Client: My target is the asymmetrical bis(5'-nucleosyl)-tetraphosphatase of Bulleidia extructa. The site spans strands, helices and nearby loops.

Target sequence: MKKEISCGAIVYRDDLKQRRFLVIHQVQGHWTFPKGHMEQGQDEFMTAKREVFEETNVKIQLLPGFRRGHHYLVMPSVWKKVIFFVAKALNGDLKPQLEEVCEVYWLTQEEVENILTYPSDSTIFQEAIDFFALDFNN

Starting minibinder, 69 residues: SMTFEELKAEKRRMARRLLRLEDQLEERGWIGDSDESKWSPEDRALMREYERANAYYFELRERMLAMLA

The predicted pose of the binder on its target:
Amino acid sequence: MKKEISCGAIVYRDDLKQRRFLVIHQVQGHWTFPKGHMEQGQDEFMTAKREVFEETNVKIQLLPGFRRGHHYLVMPSVWKKVIFFVAKALNGDLKPQLEEVCEVYWLTQEEVENILTYPSDSTIFQEAIDFFALDFNN
Amino acid sequence: SMTFEELKAEKRRMARRLLRLEDQLEERGWIGDSDESKWSPEDRALMREYERANAYYFELRERMLAMLA
């Protein structure tokens, strides 16, 4: 089995009434957070920032104290490892990278909870929500 | 039939169960680059349990999405 490590971020943006999260709809049909394979010469933070920007046009500021990794079962006996951070969006202008991403959205917490494809993404998302409640960012 | 809220709660419970099964698979060395030829019958049974639970999770998700349409 080939091991790959991907890094990404749960990215939030606040407006006057509620917090929204950056969610991508991949060409394969999956709803998830922006992420991608770690490349030569980059650490996890650099990878997360690059992949979020490349897939969505969003620049981010990573928040300290949240790093969660999970494995996805993407095919029988095929696992993929992803590490997610949390981040604040520095801009809101969306531009999907159409080779891999069909659509990009700012979704409410409830919308994210309903749409995410993978169970591990849903679990990590709930952990991020809990983290925000403890860290007074909310 | 289950309501939307019942499906949502069940999907959440299944996500937690899948996390626990993933932890068990990882503890046995089967997540990532493992040699499947060395899997015991017990390891294969655990993987099948994960795969069945995973399939059920996606079934629940499909039902929820249909209710949102």

Consultant: The structures and binding outcomes are all computational predictions, not measurements. Each trial mutates the running best binder, and only improvements carry forward.

Client: Binder loop residue Ser34 grazes target Met1. Should we expect Ser34Pro to improve the binder?

Consultant: No, expect no meaningful change. Proline only brushes target Ser77, suggesting a peripheral position.

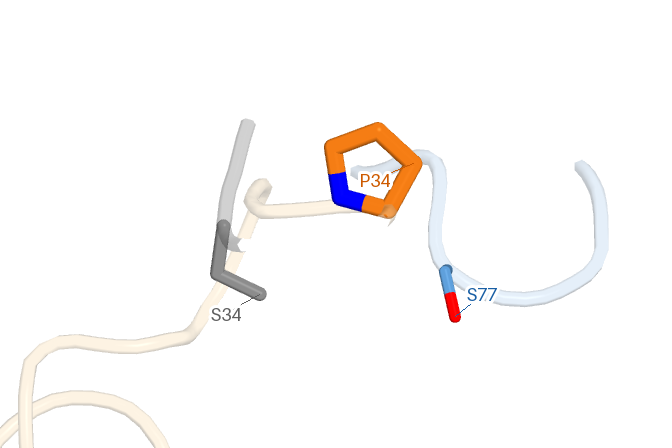
Ser34Pro near target Ser77, with the old side chain gray, the new one orange and target residues blue. Here and below, any dashes link polar atoms that lie close in one sampled model; some don't hold up in repeat predictions, and the text doesn't count them.

Client: Does Glu22Asp/Glu26Lys/Ile31Leu/Glu36Asp destabilize the association? In helix 1, Glu22 skims target His70, His71, Tyr72 and Trp79, and Glu26 rests on His71. In the loop, Ile31 meets target His71 and Trp79, and Glu36 grazes Ser77.

Consultant: Yes, it is predicted to be far less stable. No reliable bound structure emerges, and no single mutation can be blamed.

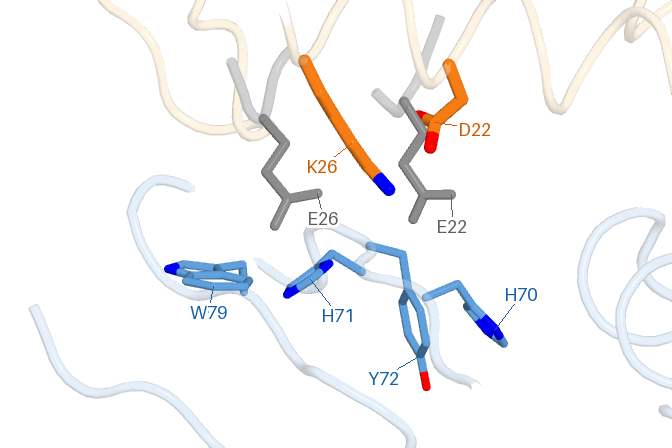
Glu22Asp/Glu26Lys near target His70, His71, Tyr72 and Trp79.

Client: How does Glu22Lys alone, at that same lightly touching position, alter the interaction?

Consultant: The predicted interaction is greatly diminished, with no dependable placement. Reversing the charge may remove a useful hydrogen-bond acceptor near the target's histidines.

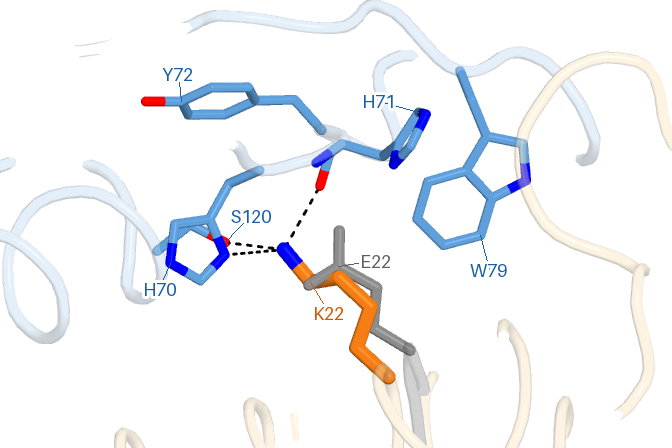
Glu22Lys near target His70, His71 and Ser120.

Client: Leu19, in helix 1, lies against target His70. Can Leu19Tyr be regarded as beneficial?

Consultant: Yes, it is predicted to help, and it is kept. Tyrosine retains His70, reaches target Thr123 and Ile124, and hydrogen-bonds to the Gly69 backbone. Binder Glu22 also gains a bond to target Ser120. The longer, hydroxyl-tipped side chain seems to bridge the target's strand and helix.

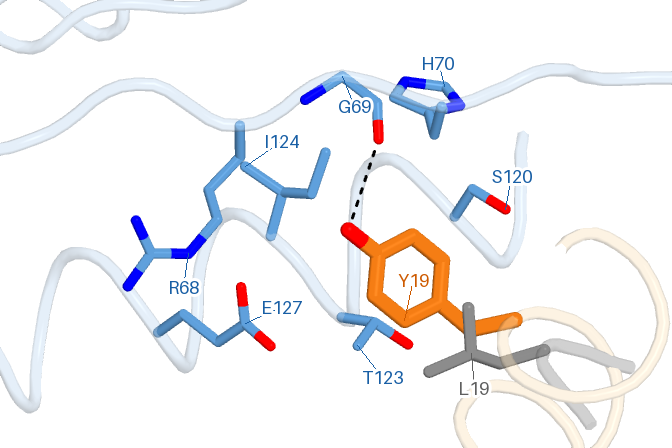
Leu19Tyr among target Gly69, His70, Thr123 and Ile124.

Client: Tyr57, in helix 2, covers target Tyr118 and Pro119 and hydrogen-bonds to Ser122. Would Tyr57Phe be an improvement?

Consultant: No, expect much the same binding. The ring keeps its packing, so the lost hydrogen bond looks dispensable.

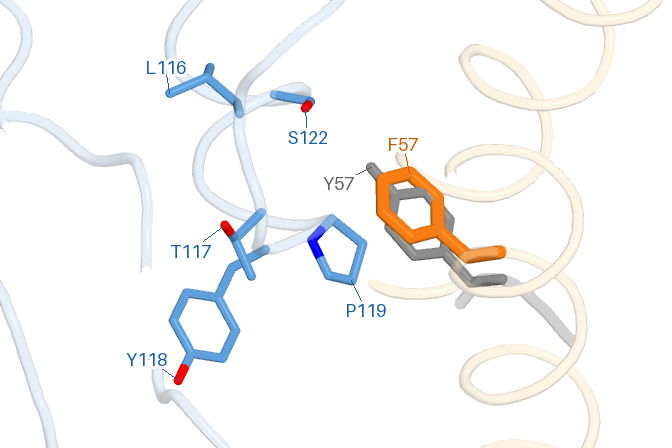
Tyr57Phe beside target Tyr118, Pro119 and Ser122.

Client: Does replacing that same ring through Tyr57Leu make the complex less stable?

Consultant: Yes, far less stable in the model, with no convincing bound arrangement. Leucine probably cannot match the broad, flat face an aromatic ring offers target Tyr118 and Pro119.

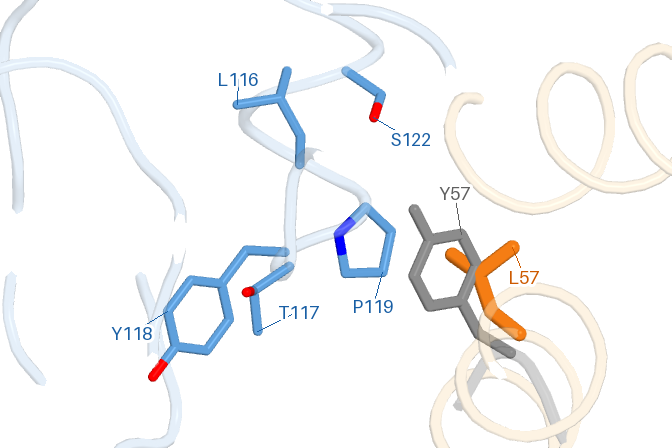
Tyr57Leu beside target Tyr118, Pro119 and Ser122.

Client: Binder Glu22 now hydrogen-bonds to target Ser120 and the His71 backbone, while Tyr50, in helix 2, leans on Leu73 and Trp79. What does Glu22Met/Tyr50Arg do?

Consultant: It sharply diminishes the computed interaction, leaving the binder's placement uncertain. Methionine cannot reproduce glutamate's hydrogen bonds, a plausible cause, though arginine may contribute.

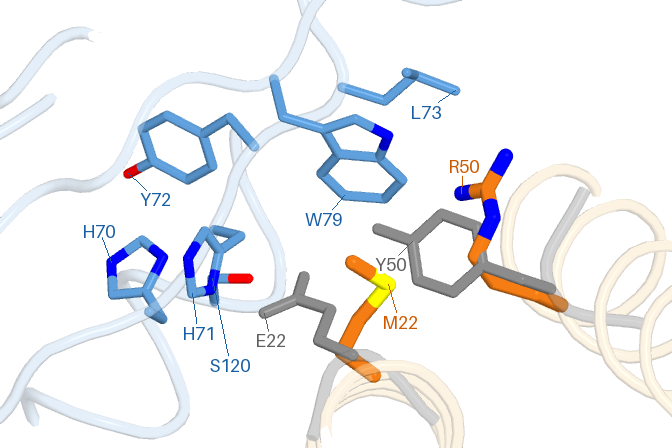
Glu22Met/Tyr50Arg near target His71, Leu73, Trp79 and Ser120.

Client: Is Tyr19Leu/Tyr57Trp beneficial? Tyr19 bridges target Gly69 and His70 to Thr123 and Ile124, and Tyr57 contacts Tyr118, Pro119 and Ser122.

Consultant: No, it is predicted to be highly detrimental. Leucine keeps only Thr123, and binder Tyr50 loses target Leu73. Tryptophan retains the packing and bonds to the target's Thr117 backbone, so losing Tyr19 may be the cause, though this trial cannot separate the two.

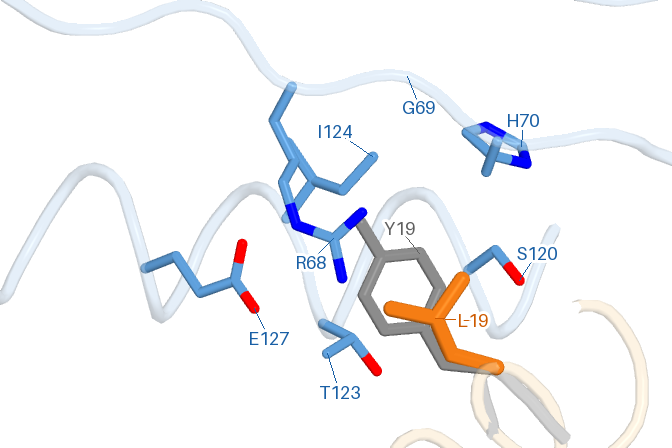
Tyr19Leu among target Gly69, His70, Thr123 and Ile124.

Client: Arg12, in helix 1, forms a salt bridge with target Glu113, and Leu68, ending helix 2, sits against Asn114. Should Arg12Gly/Leu68Phe improve things?

Consultant: No, expect a decline. Glycine makes no lasting contact, phenylalanine only grazes Asn114, and binder Glu22 loses its bond to target His71. Glycine may also loosen the helix.

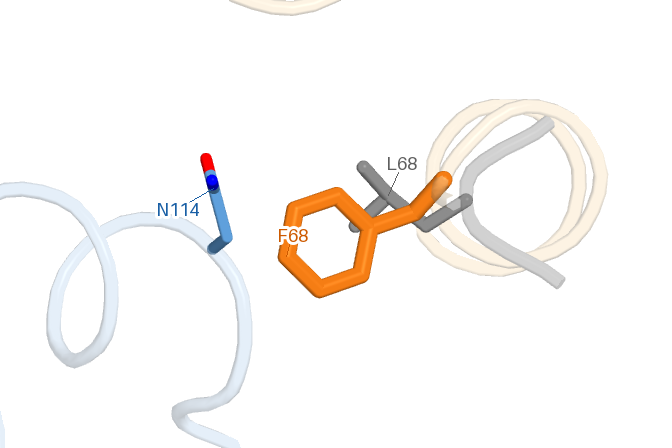
Leu68Phe beside target Asn114.

Client: In helix 1, Lys8 pairs with target Glu113, while Ala15 touches Pro119 and bonds through its backbone to Thr123. Does Lys8Asp/Ala15Pro weaken the association?

Consultant: Yes, the modelled association is much weaker, with no trustworthy bound structure. Aspartate could repel Glu113, and proline could distort the helix.

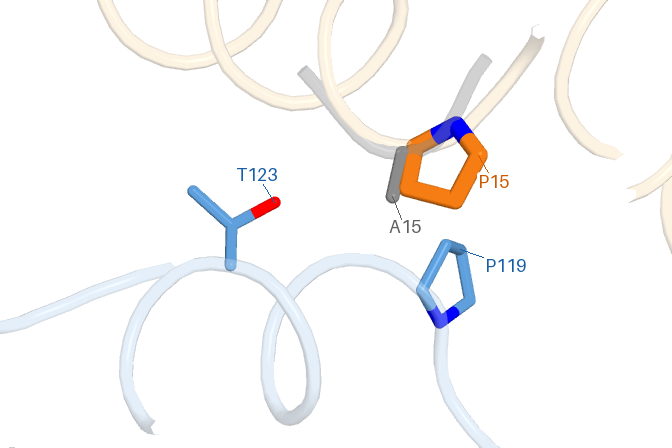
Ala15Pro near target Pro119 and Thr123.

Client: How does Ala15Ser/Asn54Thr change the interaction? Ala15 has those same contacts, and Asn54, in helix 2, skims target Leu73 and Pro119.

Consultant: The predicted interaction is enhanced, and both mutations carry forward. Serine adds hydrogen bonds to target Thr123 and the Pro119 backbone, while threonine has no consistent contact. Binder Tyr19 gains target Ser120, and binder Phe58 leaves Pro119. The small serine hydroxyl plausibly explains the gain, but its effect is not isolated.

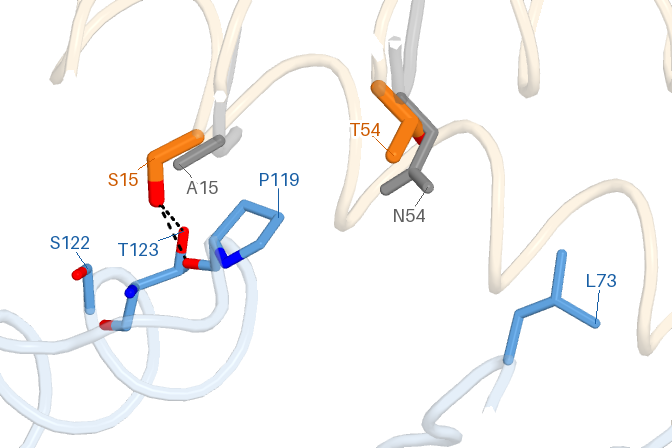
Ala15Ser/Asn54Thr near target Leu73, Pro119 and Thr123.

Client: Binder Leu18, in helix 1, and Tyr57 both touch target Pro119, with Tyr57 also bonding to Ser122. Does Leu18Val/Tyr57Phe benefit engagement?

Consultant: Yes, a benefit is predicted, making this the running best. Both keep Pro119, and phenylalanine also meets target Tyr118. Binder Glu36 bonds to target Ser77 and binder Leu65 reaches Ile115, though binder Phe58 loses Thr117. Tyr57Phe was neutral earlier, so valine or the combination may let the helices settle better.

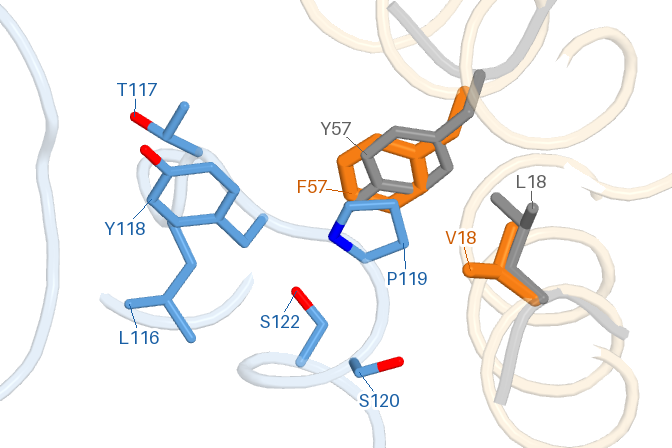
Leu18Val/Tyr57Phe around target Tyr118, Pro119 and Ser122.

Client: In helix 1, Phe4 brushes target Asn114, and the Arg16 backbone bonds to Thr123. Would Phe4Lys/Arg16Glu improve the binder?

Consultant: No, expect no real difference. Lysine makes no stable contact, and binder Met64 picks up Asn114. Glutamate keeps the backbone bond, which presumably needs no particular side chain.

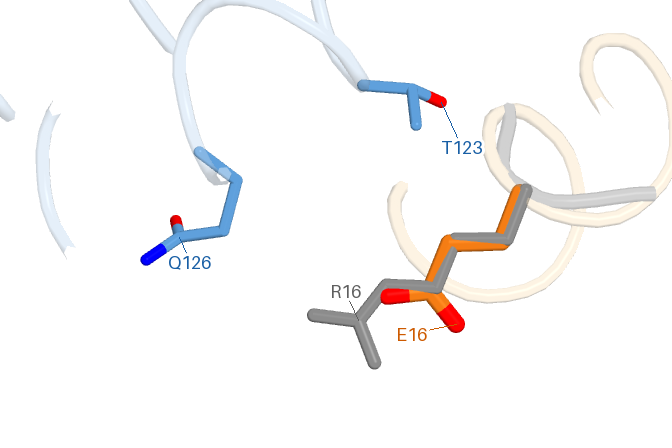
Arg16Glu near target Thr123 and Gln126.

Client: Lys11, in helix 1, bonds to the target's Glu113 backbone, and Leu68 still rests on Asn114. Is the complex less stable with Lys11Arg/Leu68Asn?

Consultant: Yes, predicted stability falls. Arginine adds packing and a backbone bond with Asn114, but the new asparagine hardly reaches it, and binder Leu65 loses target Ile115. Both trials replacing Leu68 decline, hinting that leucine fits here, although neither changes it alone.

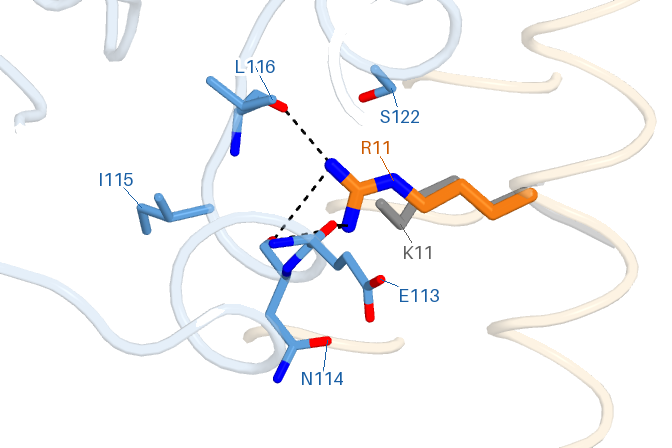
Lys11Arg near target Glu113 and Asn114.

Client: How does Ile31Phe/Gly32Asp/Tyr50Lys/Arg63Met affect the interaction? In the loop, Ile31 contacts target His71 and Trp79, and Gly32 grazes Met1, Lys3 and Trp79. In helix 2, Tyr50 lies on Trp79, and Arg63 has no regular partner.

Consultant: The modelled interaction is enhanced, and all four are kept. Phenylalanine holds His71 and Trp79, lysine only skims Trp79, and the other two make no steady contact. Binder Glu26 gains a salt bridge to target Lys81 and binder Thr54 meets Pro119, while binder Glu22 loses its His71 bond. An aromatic ring may suit those two target rings, but the credit cannot be divided.

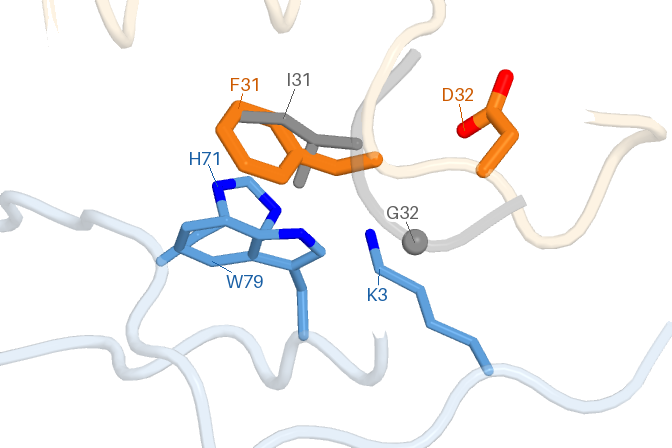
Ile31Phe/Gly32Asp near target Lys3, His71 and Trp79.

Client: Asp23, in helix 1, has no persistent contact, and Met47, in helix 2, touches target Trp79. Can Asp23Gln/Met47Phe be called beneficial?

Consultant: No, it is predicted to be inconsequential. Glutamine bonds to the target's Gly69 backbone, phenylalanine keeps Trp79, and binder Asp32 pairs with target Lys3, while binder Thr54 loses Pro119. The contacts do not explain why these additions bring no gain.

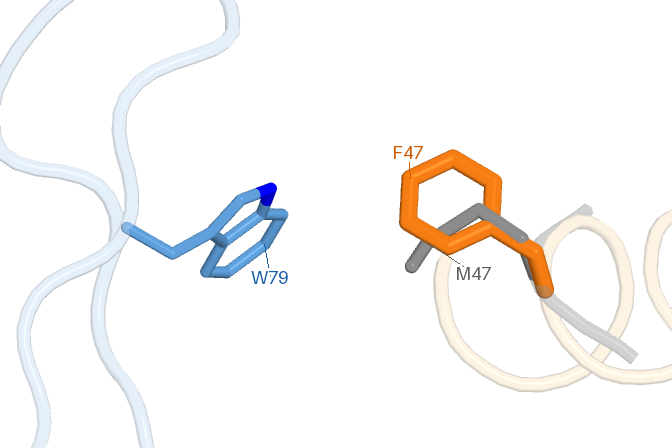
Met47Phe beside target Trp79.

Client: Which design is best overall?

Consultant: The one carrying Ala15Ser/Leu18Val/Leu19Tyr/Ile31Phe/Gly32Asp/Tyr50Lys/Asn54Thr/Tyr57Phe/Arg63Met. Its interface is confidently modelled, and its predicted binding is far better than at the start.

Final sequence: SMTFEELKAEKRRMSRRVYRLEDQLEERGWFDDSDESKWSPEDRALMREKERATAYFFELREMMLAMLA

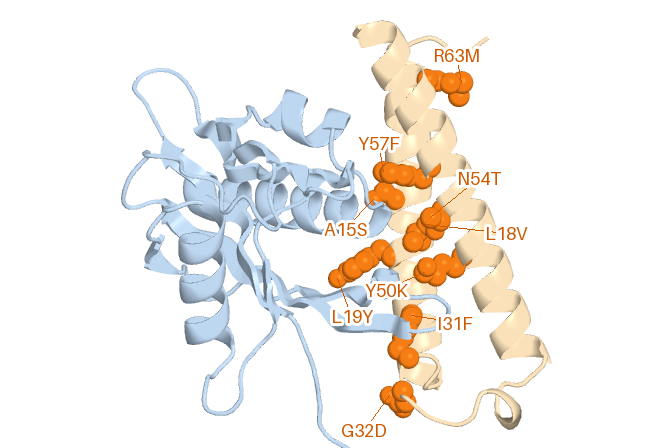
The final complex, with the target pale blue, the binder pale orange and side chains that differ from the start as orange spheres.

Client: What does this target want from a binder?

Consultant: The predictions favor surrounding target Pro119 with an aromatic ring at binder position 57 and compact side chains such as Ser15 and Val18. They favor tyrosine at 19, reaching target Thr123 and Ile124, and glutamate at 22, bonding to Ser120. Hydrophobic binder residues at 31 and 47 cover target Trp79, and leucine at 68 covers Asn114. Binder Lys8 and Glu26 supply opposite charges to target Glu113 and Lys81.

The predictions argue against lysine at 22, leucine at 57 and returning to leucine at 19. On weaker evidence from combined mutations, they also disfavor other replacements of Glu22, replacing Leu68, an acid at 8, and glycine or proline within helix 1.